# Nanobody variants against UniProt P30636

The target was the protein with UniProt accession P30636.

Target sequence: MSKKLKPFEILEDSCASVCIWLNGEPTAISNRAENLWNKAKYRVATDGAVNEILKRKSFVEWPHIICGDFDSINKQIDTKNAKVVHLPDQDYTDLSKSVQWCLEQKTLTSWEFENIVVLGGLNGRFDHTMSTLSSLIRFVDSQTPVIVLDSRNLVLAVPTGDSNLDVNLEMTTKMCGIIPIVQKETIVSSIGLKYEMENLALEFGKLISTSNEVTTSQVFLKSSSSLIFSIELENWVYKLDSL

Starting nanobody, numbered sequentially along the chain: EVQLVESGGGLVQPGRSLTLSCAASGFTFSDYYYGWYRQAPGKQRELVAAIKEDGKLHVDSVRGRFTISRDNAKNSIYLQMNSLRPEDTALYYCARYTGSLWVSEGFDYWGQGTQVTVSS

Backbone model:
């Protein structure tokens, strides 16, 4: 019953993805992220992201969907031709509501996509980064993977049990972390890492695996609880990107 | 005072085995977790293996060849080193860290080290 995780598929030209743009900080968005946004089958922006998208209007496509709680009459957002979706539930974060709404579209509107890619969730206010990780864990068992990406990082949740993670070694520095963010002891075994774990107890605030390194394109993880897996993307600069 | 004293290093031929020992004193042994680091000349110190209760971690270059273990009754940590290779030549350090204030695989105390030299 091994789960197959293929987070680098979001970087393939043929992959049909939903791309969610959160209210991220300006330095989080790279040329790679802009290309992912522009080629996404469905582009979803939270209401807090619209101003950042406007600043980049010469480089990025306008969203298909703008979503959020829109709870203030004084909040004037020029949505242009994007469909507006109200997500008023105050018990959940913008990311969690956006992901849930996108997943529902597979049933309600017959949207077809293979991945949800999230931009802008890994920097700026640190408590928002923690909320992003919490949302990843919330959706860890979804049939549609949720992957968060910025200029340097690809981050996903790994479910309880056995997982096989496909890594595109050419797109990564191979530096990775296995973070036991669930608030309990997490027993981990692995194959395909520089530091192999054999029933090692990890726990946030006690032992975590940072500065590990993938050594193969197929990484096996066995875990007693959900984990956050992070991997550093190759920041190799093409001549066209260096400007 | 906290002491970690390594022993069991030496000069060996490739393919042979050694067992490193680390005797701990000056603290309650079972309250902590342990690891072995090594440093070859001109290189940075690297983690080789760690043990937390029954769970183990080994660097991939020693997987299947080295095994870390602990004996709470003897206040000791061991590194069984089989099928030794020239690239295993290094100064090997035993290290301790607190389980209650863990920060990113850091260890807070280690010994003076024991030299392992693998050569014909």
């Amino acid at each position: 019953m091994s789960k197959k995780l293929k987070p680098f598929e979001i970087l393939e030209d043929s992959c049909a993805s939903v791309c969610i743009w959160l209210n991220g900080e300006p330095t989080a968005i790279s040329n790679r992220a802009e290309n992912l946004w522009n080629k996404a089958k469905y582009r979803v922006a939270t209401d807090g992201a619209v101003n950042e998208i406007l600043k980049r209007k010469s480089f990025v496509e306008w969203p298909h969907i703008i979503c959020g709680d829109f709870d203030s009459i004084n909040k004037q957002i020029d949505t242009k031709n994007a469909k507006v979706v109200h997500l008023p539930d105050q018990d959940y974060t913008d990311l969690s509501k956006s992901v849930q709404w996108c997943l529902e579209q597979k049933t309600l509107t017959s949207w077809e996509f293979e991945n949800i890619v999230v931009l802008g969730g890994l920097n700026g206010r640190f408590d928002h980064t923690m909320s992003t990780l919490s949302s990843l864990i919330r959706f860890v068992d979804s049939q549609t993977p949720v992957i968060v990406l910025d200029s340097r990082n690809l981050v996903l949740a790994v479910p309880t049990g056995d997982s096989n993670l496909d890594v595109n070694l050419e797109m990564t520095t191979k530096m990775c972390g296995i973070i036991p963010i669930v608030q309990k002891e997490t027993i981990v075994s692995s194959i395909g890492l520089k530091y192999e774990m054999e029933n090692l107890a990890l726990e946030f605030g006690k032992l975590i695996s940072t500065s590990n390194e993938v050594t193969t394109s197929q990484v096996f993880l066995k875990s007693s609880s959900s984990l956050i897996f992070s991997i550093e993307l190759e920041n190799w600069v093409y001549k066209l990107d260096s400007l | 005072e906290v002491q970690l004293v390594e022993s069991g290093g030496g000069l060996v031929q490739p393919g042979r085995s050694l067992t490193l020992s680390c005797a701990a004193s000056g603290f309650t042994f079972s309250d902590y977790y342990y690891g072995w680091y090594r440093q070859a000349p001109g290189k940075q110190r690297e983690l080789v293996a760690a043990i937390k209760e029954d769970g183990k971690l080994h660097v991939d270059s020693v997987r299947g060849r080295f095994t870390i273990s602990r004996d709470n009754a003897k206040n000791s940590i061991y590194l069984q080193m089989n099928s030794l290779r020239p690239e295993d030549t290094a100064l090997y350090y035993c290290a301790r860290y607190t389980g209650s204030l863990w920060v990113s695989e850091g260890f807070d105390y280690w010994g003076q080290g024991t030299q392992v030299t693998v050569s014909s």

All structures were computed, as was each verdict on whether a mutation strengthened, weakened or preserved binding; nothing was measured.

## 1. Gly55→Ile/Leu57→Met

Gly55→Ile/Leu57→Met, both in CDR2, came out far behind the starting design in the prediction. Originally, Gly55 lay lightly against target Glu198, Asn199 and Leu200, while Leu57 rested on target Tyr195 and Leu200. The mutant could not be placed reliably on the target. Isoleucine may have crowded the glycine site, but the effects of the two mutations could not be separated.

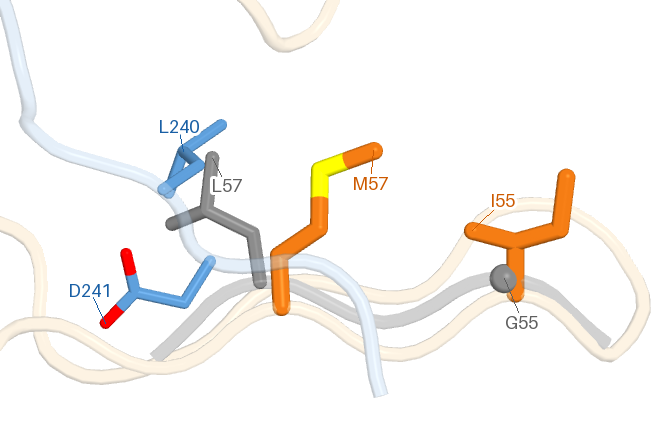
Gly55→Ile/Leu57→Met, with the old binder overlaid on the new pose, old side chains in gray, new ones in orange, and target Leu240 and Asp241 in blue. These views use one predicted model apiece and draw its polar contacts as dashes; a bond that most other predictions lack is treated as absent in the text.

## 2. Glu105→Asn

Glu105→Asn, in CDR3, was strongly disfavored by the calculation, leaving the starting design as the incumbent. Glu105 had no consistent contact with the target, yet replacing it with a shorter, neutral amide left no dependable binding mode. The contacts did not explain the loss.

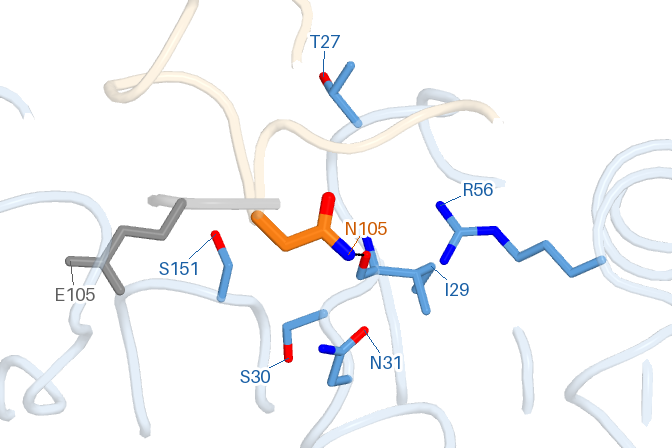
Glu105→Asn, with the old binder overlaid on the new pose and target Thr27, Ile29, Ser30, Asn31, Arg56 and Ser151 drawn.

## 3. His58→Phe/Ser104→Met

His58→Phe/Ser104→Met ranked about level with the incumbent and was not kept. In CDR2, Phe58 preserved the histidine's backbone hydrogen bond to target Glu196 and added packing against target Glu198. In CDR3, Met104 grazed target Tyr195, whereas serine had no regular partner.

Elsewhere, binder Arg63 gained a salt bridge to target Glu198 and a hydrogen bond to the backbone of target Ser190, and binder Leu101 settled against target Ile208. Binder Lys52 lost its packing on target Ala201. The added contacts brought no net predicted benefit.

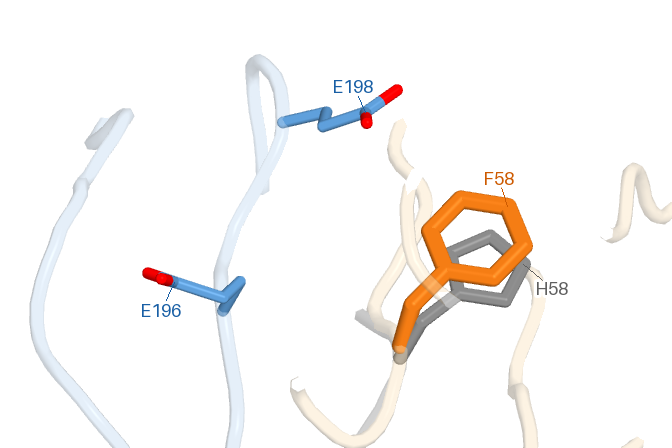
His58→Phe, shown with target Glu196 and Glu198.

## 4. Lys52→Tyr/His58→Tyr

Lys52→Tyr/His58→Tyr, both in CDR2, came out ahead in the prediction and became the incumbent. Lys52 had leaned on target Ala201 and hydrogen-bonded to its backbone. Tyr52 instead lay against target Leu200 and Leu207, a nonpolar surface well suited to an aromatic ring. Tyr58 kept the backbone bond to target Glu196 and added packing on target Glu198.

Phe58 had made the same contacts without a gain, which suggested that Tyr52 mattered more, although neither tyrosine was tested alone.

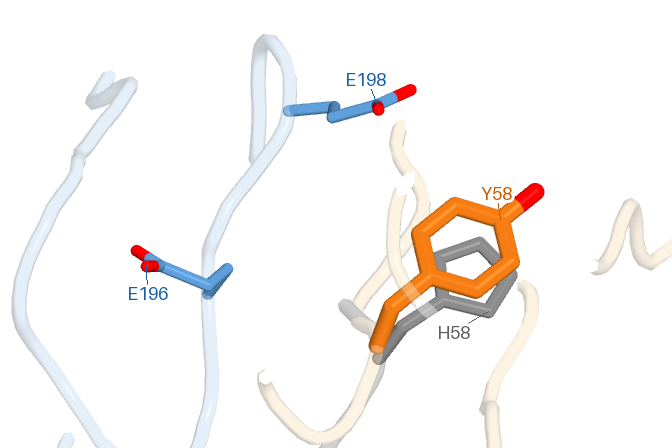
His58→Tyr, shown with target Glu196 and Glu198.

## 5. Leu57→Glu

Leu57→Glu was far inferior by the score and was dropped. The leucine had nestled against target Tyr195 and Leu200, and with glutamate there the model found no convincing complex. A likely reason was the cost of moving a carboxylate out of water and onto a largely hydrophobic patch.

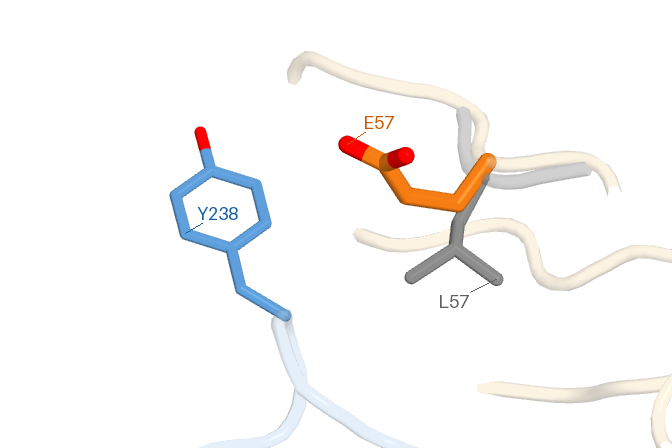
Leu57→Glu, with the old binder superimposed on the new pose and target Tyr238 drawn.

## 6. Gly55→Phe

Gly55→Phe ranked far worse, so the glycine stayed. Its glancing contacts with target Glu198, Asn199 and Leu200 gave way to an uncertain placement of the whole nanobody. This mutant isolated position 55: there may have been no room for a ring, or the CDR2 turn may have needed backbone angles that glycine adopts most easily.

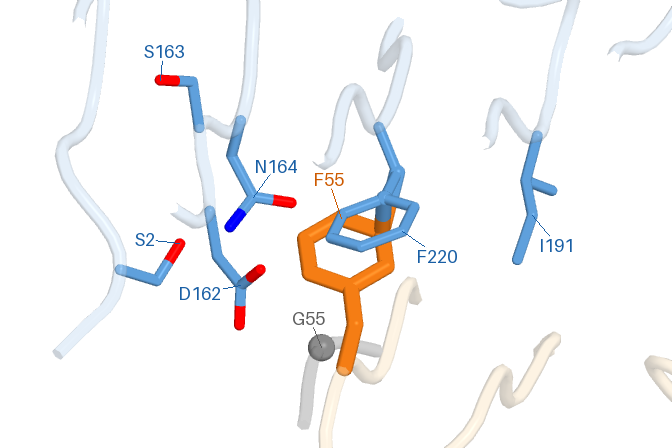
Gly55→Phe, with the old binder overlaid on the new pose and target Ser2, Asp162, Ser163, Asn164, Ile191 and Phe220 drawn.

## 7. Gly55→Ala/Tyr58→His

Gly55→Ala/Tyr58→His fell far behind in the prediction and was set aside. In the incumbent, Gly55 skimmed target residues 198–200, while Tyr58 bonded to the backbone of target Glu196 and lay against target Glu198. The mutant had no trustworthy pose. Because the starting design had docked with His58, alanine was the likelier cause, hinting that even a methyl group was too much at position 55. Losing the tyrosine may also have contributed.

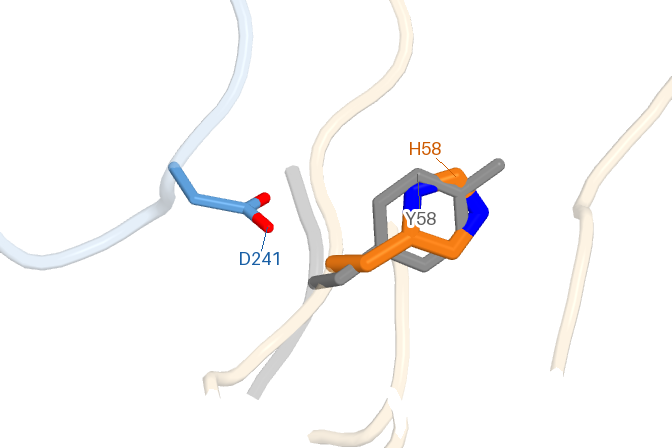
Tyr58→His, with the old binder superimposed on the new pose and target Asp241 drawn.

## 8. Lys56→Gln

Lys56→Gln, in CDR2, was heavily disfavored by the calculation and was not carried forward. Lys56 had shared a backbone-to-backbone hydrogen bond with target Glu198. Glutamine could in principle make the same bond, so that contact did not explain why the mutant lacked a well-defined complex. The lysine's positive charge may have helped near this acidic stretch of the target.

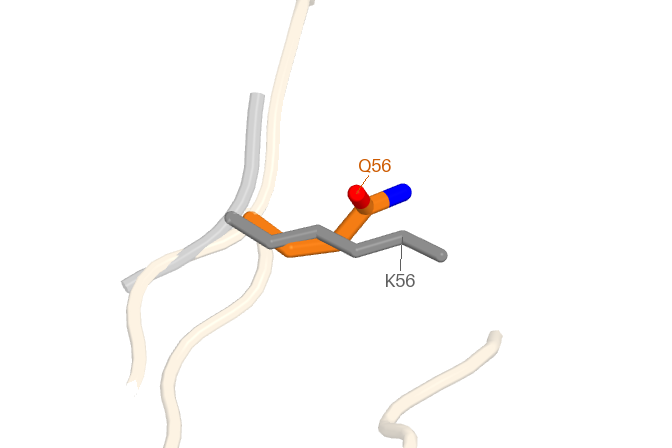
Lys56→Gln, with the old binder overlaid on the new pose and no target residue near enough to draw.

## 9. Leu101→Val

Leu101→Val, in CDR3, proved superior by the score and took over as the incumbent. Both side chains only brushed target Lys206 and Leu207. The difference appeared next door, where binder Trp102 gained packing against target Tyr195 and Ser209 and a hydrogen bond to the backbone of target Thr210. The shorter, β-branched valine may have shifted the loop enough to seat the tryptophan more fully.

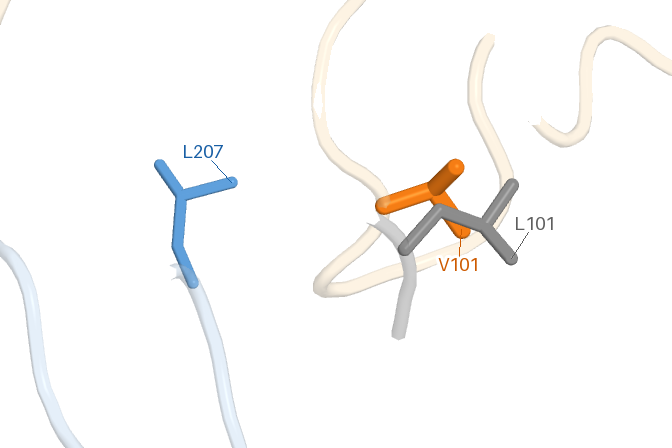
Leu101→Val, shown with target Leu207.

## 10. Val59→Tyr

Val59→Tyr, in CDR2, left the ranking essentially unchanged, and valine was retained. Tyrosine rested against target Lys194, which valine had only just reached. Binder Asp60, Ser100 and Trp102 also gained packing on target Glu196, Leu207 and Leu200, respectively. Covering a flexible loop lysine may have been worth little.

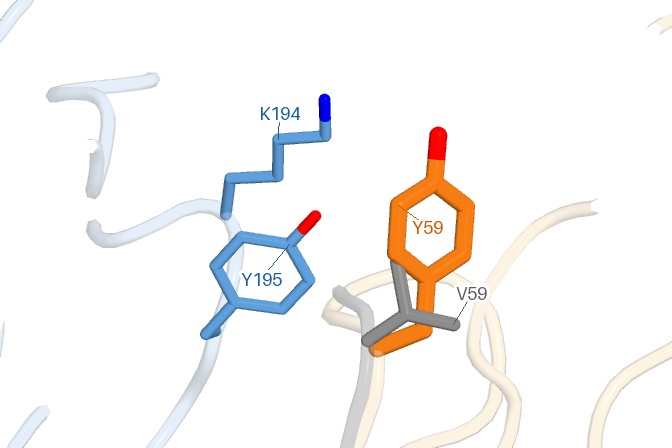
Val59→Tyr, shown with target Lys194 and Tyr195.

## 11. Asp54→Arg

With Asp54→Arg in CDR2, the design ranked better and became the incumbent. Aspartate had made no lasting contact. Arginine formed a salt bridge with target Glu185, lay along target Ile187 and Ala201, and shared a backbone hydrogen bond with that alanine. The gain plausibly came from both charge and reach, since a long cationic side chain can meet a carboxylate while its aliphatic stem covers nonpolar residues.

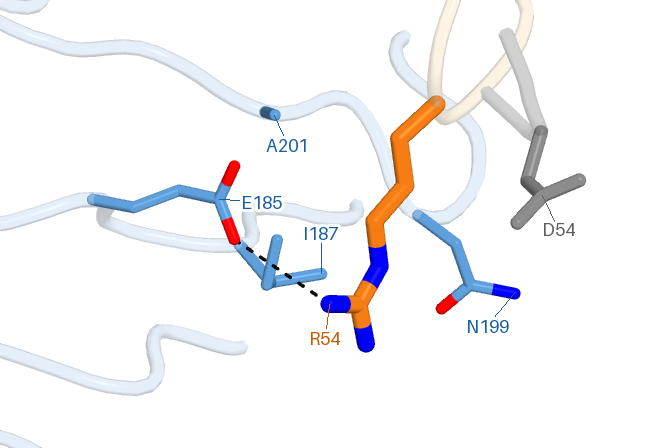
Asp54→Arg, shown with target Glu185, Ile187, Asn199 and Ala201.

## 12. Leu57→Tyr/Trp102→Ser

Leu57→Tyr/Trp102→Ser ranked far worse, and the incumbent stood. Leu57 had sat on target Tyr195. Trp102 had spread across target Tyr195, Met197, Leu207, Ile208 and Ser209 and hydrogen-bonded to the backbone of target Thr210. No reliable arrangement emerged for the mutant. Serine probably could not replace the broad indole surface, and tyrosine may have been too bulky at position 57, but their shares of the loss remained unknown.

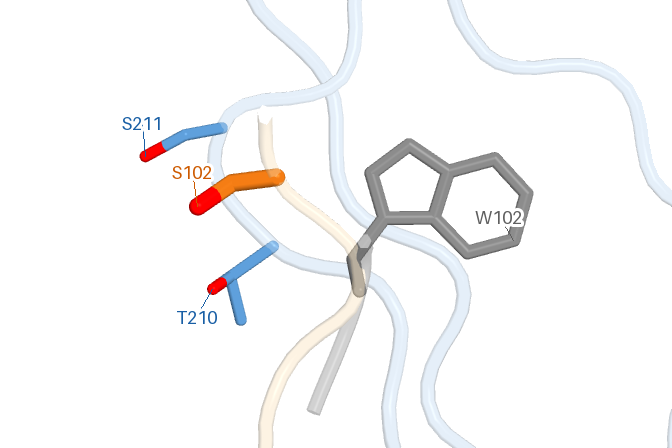
Trp102→Ser, with the old binder superimposed on the new pose and target Thr210 and Ser211 drawn.

## 13. Val59→Trp

Val59→Trp came out roughly even in the prediction and was not adopted. Like tyrosine, tryptophan turned a light touch on target Lys194 into fuller packing. Binder Asp60 gained packing on target Glu196, binder Arg54 traded packing on target Ile187 for packing on Glu185, and binder Trp102 lost its contact with target Met197. Extra bulk at position 59 again seemed tolerated but unrewarded.

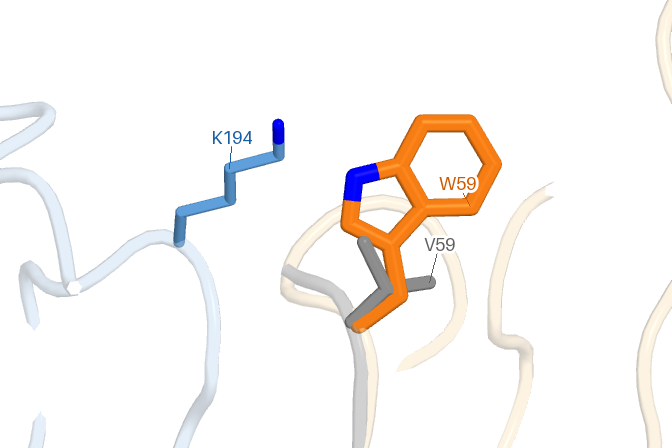
Val59→Trp, shown with target Lys194.

## 14. Glu105→His

Glu105→His was neither favored nor disfavored by the calculation, so glutamate remained. Histidine grazed target Ser211, whereas glutamate had no persistent partner. Binder Val59 gained packing on target Lys194, and binder Val101 gained packing on target Lys206 and a backbone hydrogen bond with target Ile208. Binder Trp102 lost its packing on target Tyr195, Met197 and Leu207, and these shifts may have cancelled out.

Negative charge at position 105 thus appeared dispensable in this background. Why asparagine had fared so poorly in the starting design remained unclear.

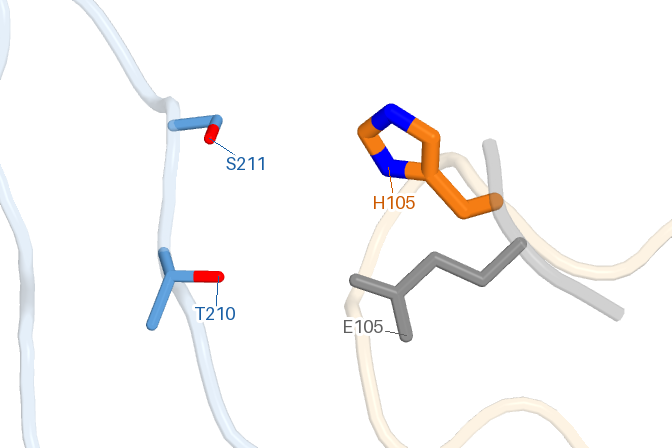
Glu105→His, shown with target Thr210 and Ser211.

## The best-ranked design

The best design carried Lys52→Tyr/Asp54→Arg/His58→Tyr/Leu101→Val. It ranked far better than the start, and its interface was predicted with confidence.

Final sequence: EVQLVESGGGLVQPGRSLTLSCAASGFTFSDYYYGWYRQAPGKQRELVAAIYERGKLYVDSVRGRFTISRDNAKNSIYLQMNSLRPEDTALYYCARYTGSVWVSEGFDYWGQGTQVTVSS

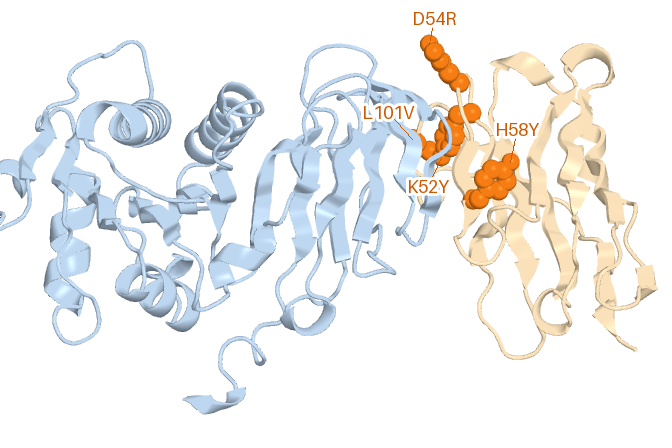
The whole final complex, with the target in pale blue, the binder in pale orange and the side chains that differ from the start as orange spheres.

## What the predictions favored

The modelled interface rested on backbone pairing, with binder Arg54, Lys56, Tyr58 and Asp60 hydrogen-bonded to target Ala201, Glu198, Glu196 and Lys194, respectively. Hydrophobic side chains added to it: binder Leu47 and Leu57 covered target Tyr195, binder Tyr52 covered target Leu200 and Leu207, and binder Trp102 spanned target Tyr195, Met197 and residues 207–209. Binder Arg63 and Ser100 rested on target Glu196 and Lys206, respectively.

In CDR2, the predictions favored tyrosines at 52 and 58, tested as a pair, and a long, positive side chain at 54 to reach target Glu185. They also favored keeping glycine at 55, lysine at 56 and a nonpolar leucine at 57. In CDR3, they preferred a compact valine at 101 beside the large aromatic Trp102.

They argued against bulk at binder position 55, glutamine at 56, negative charge at 57, and replacing Leu57 and Trp102 together with tyrosine and serine. Asparagine at 105 was also disfavored where it was tested. Larger aromatic residues at 59 added contact without improving predicted binding.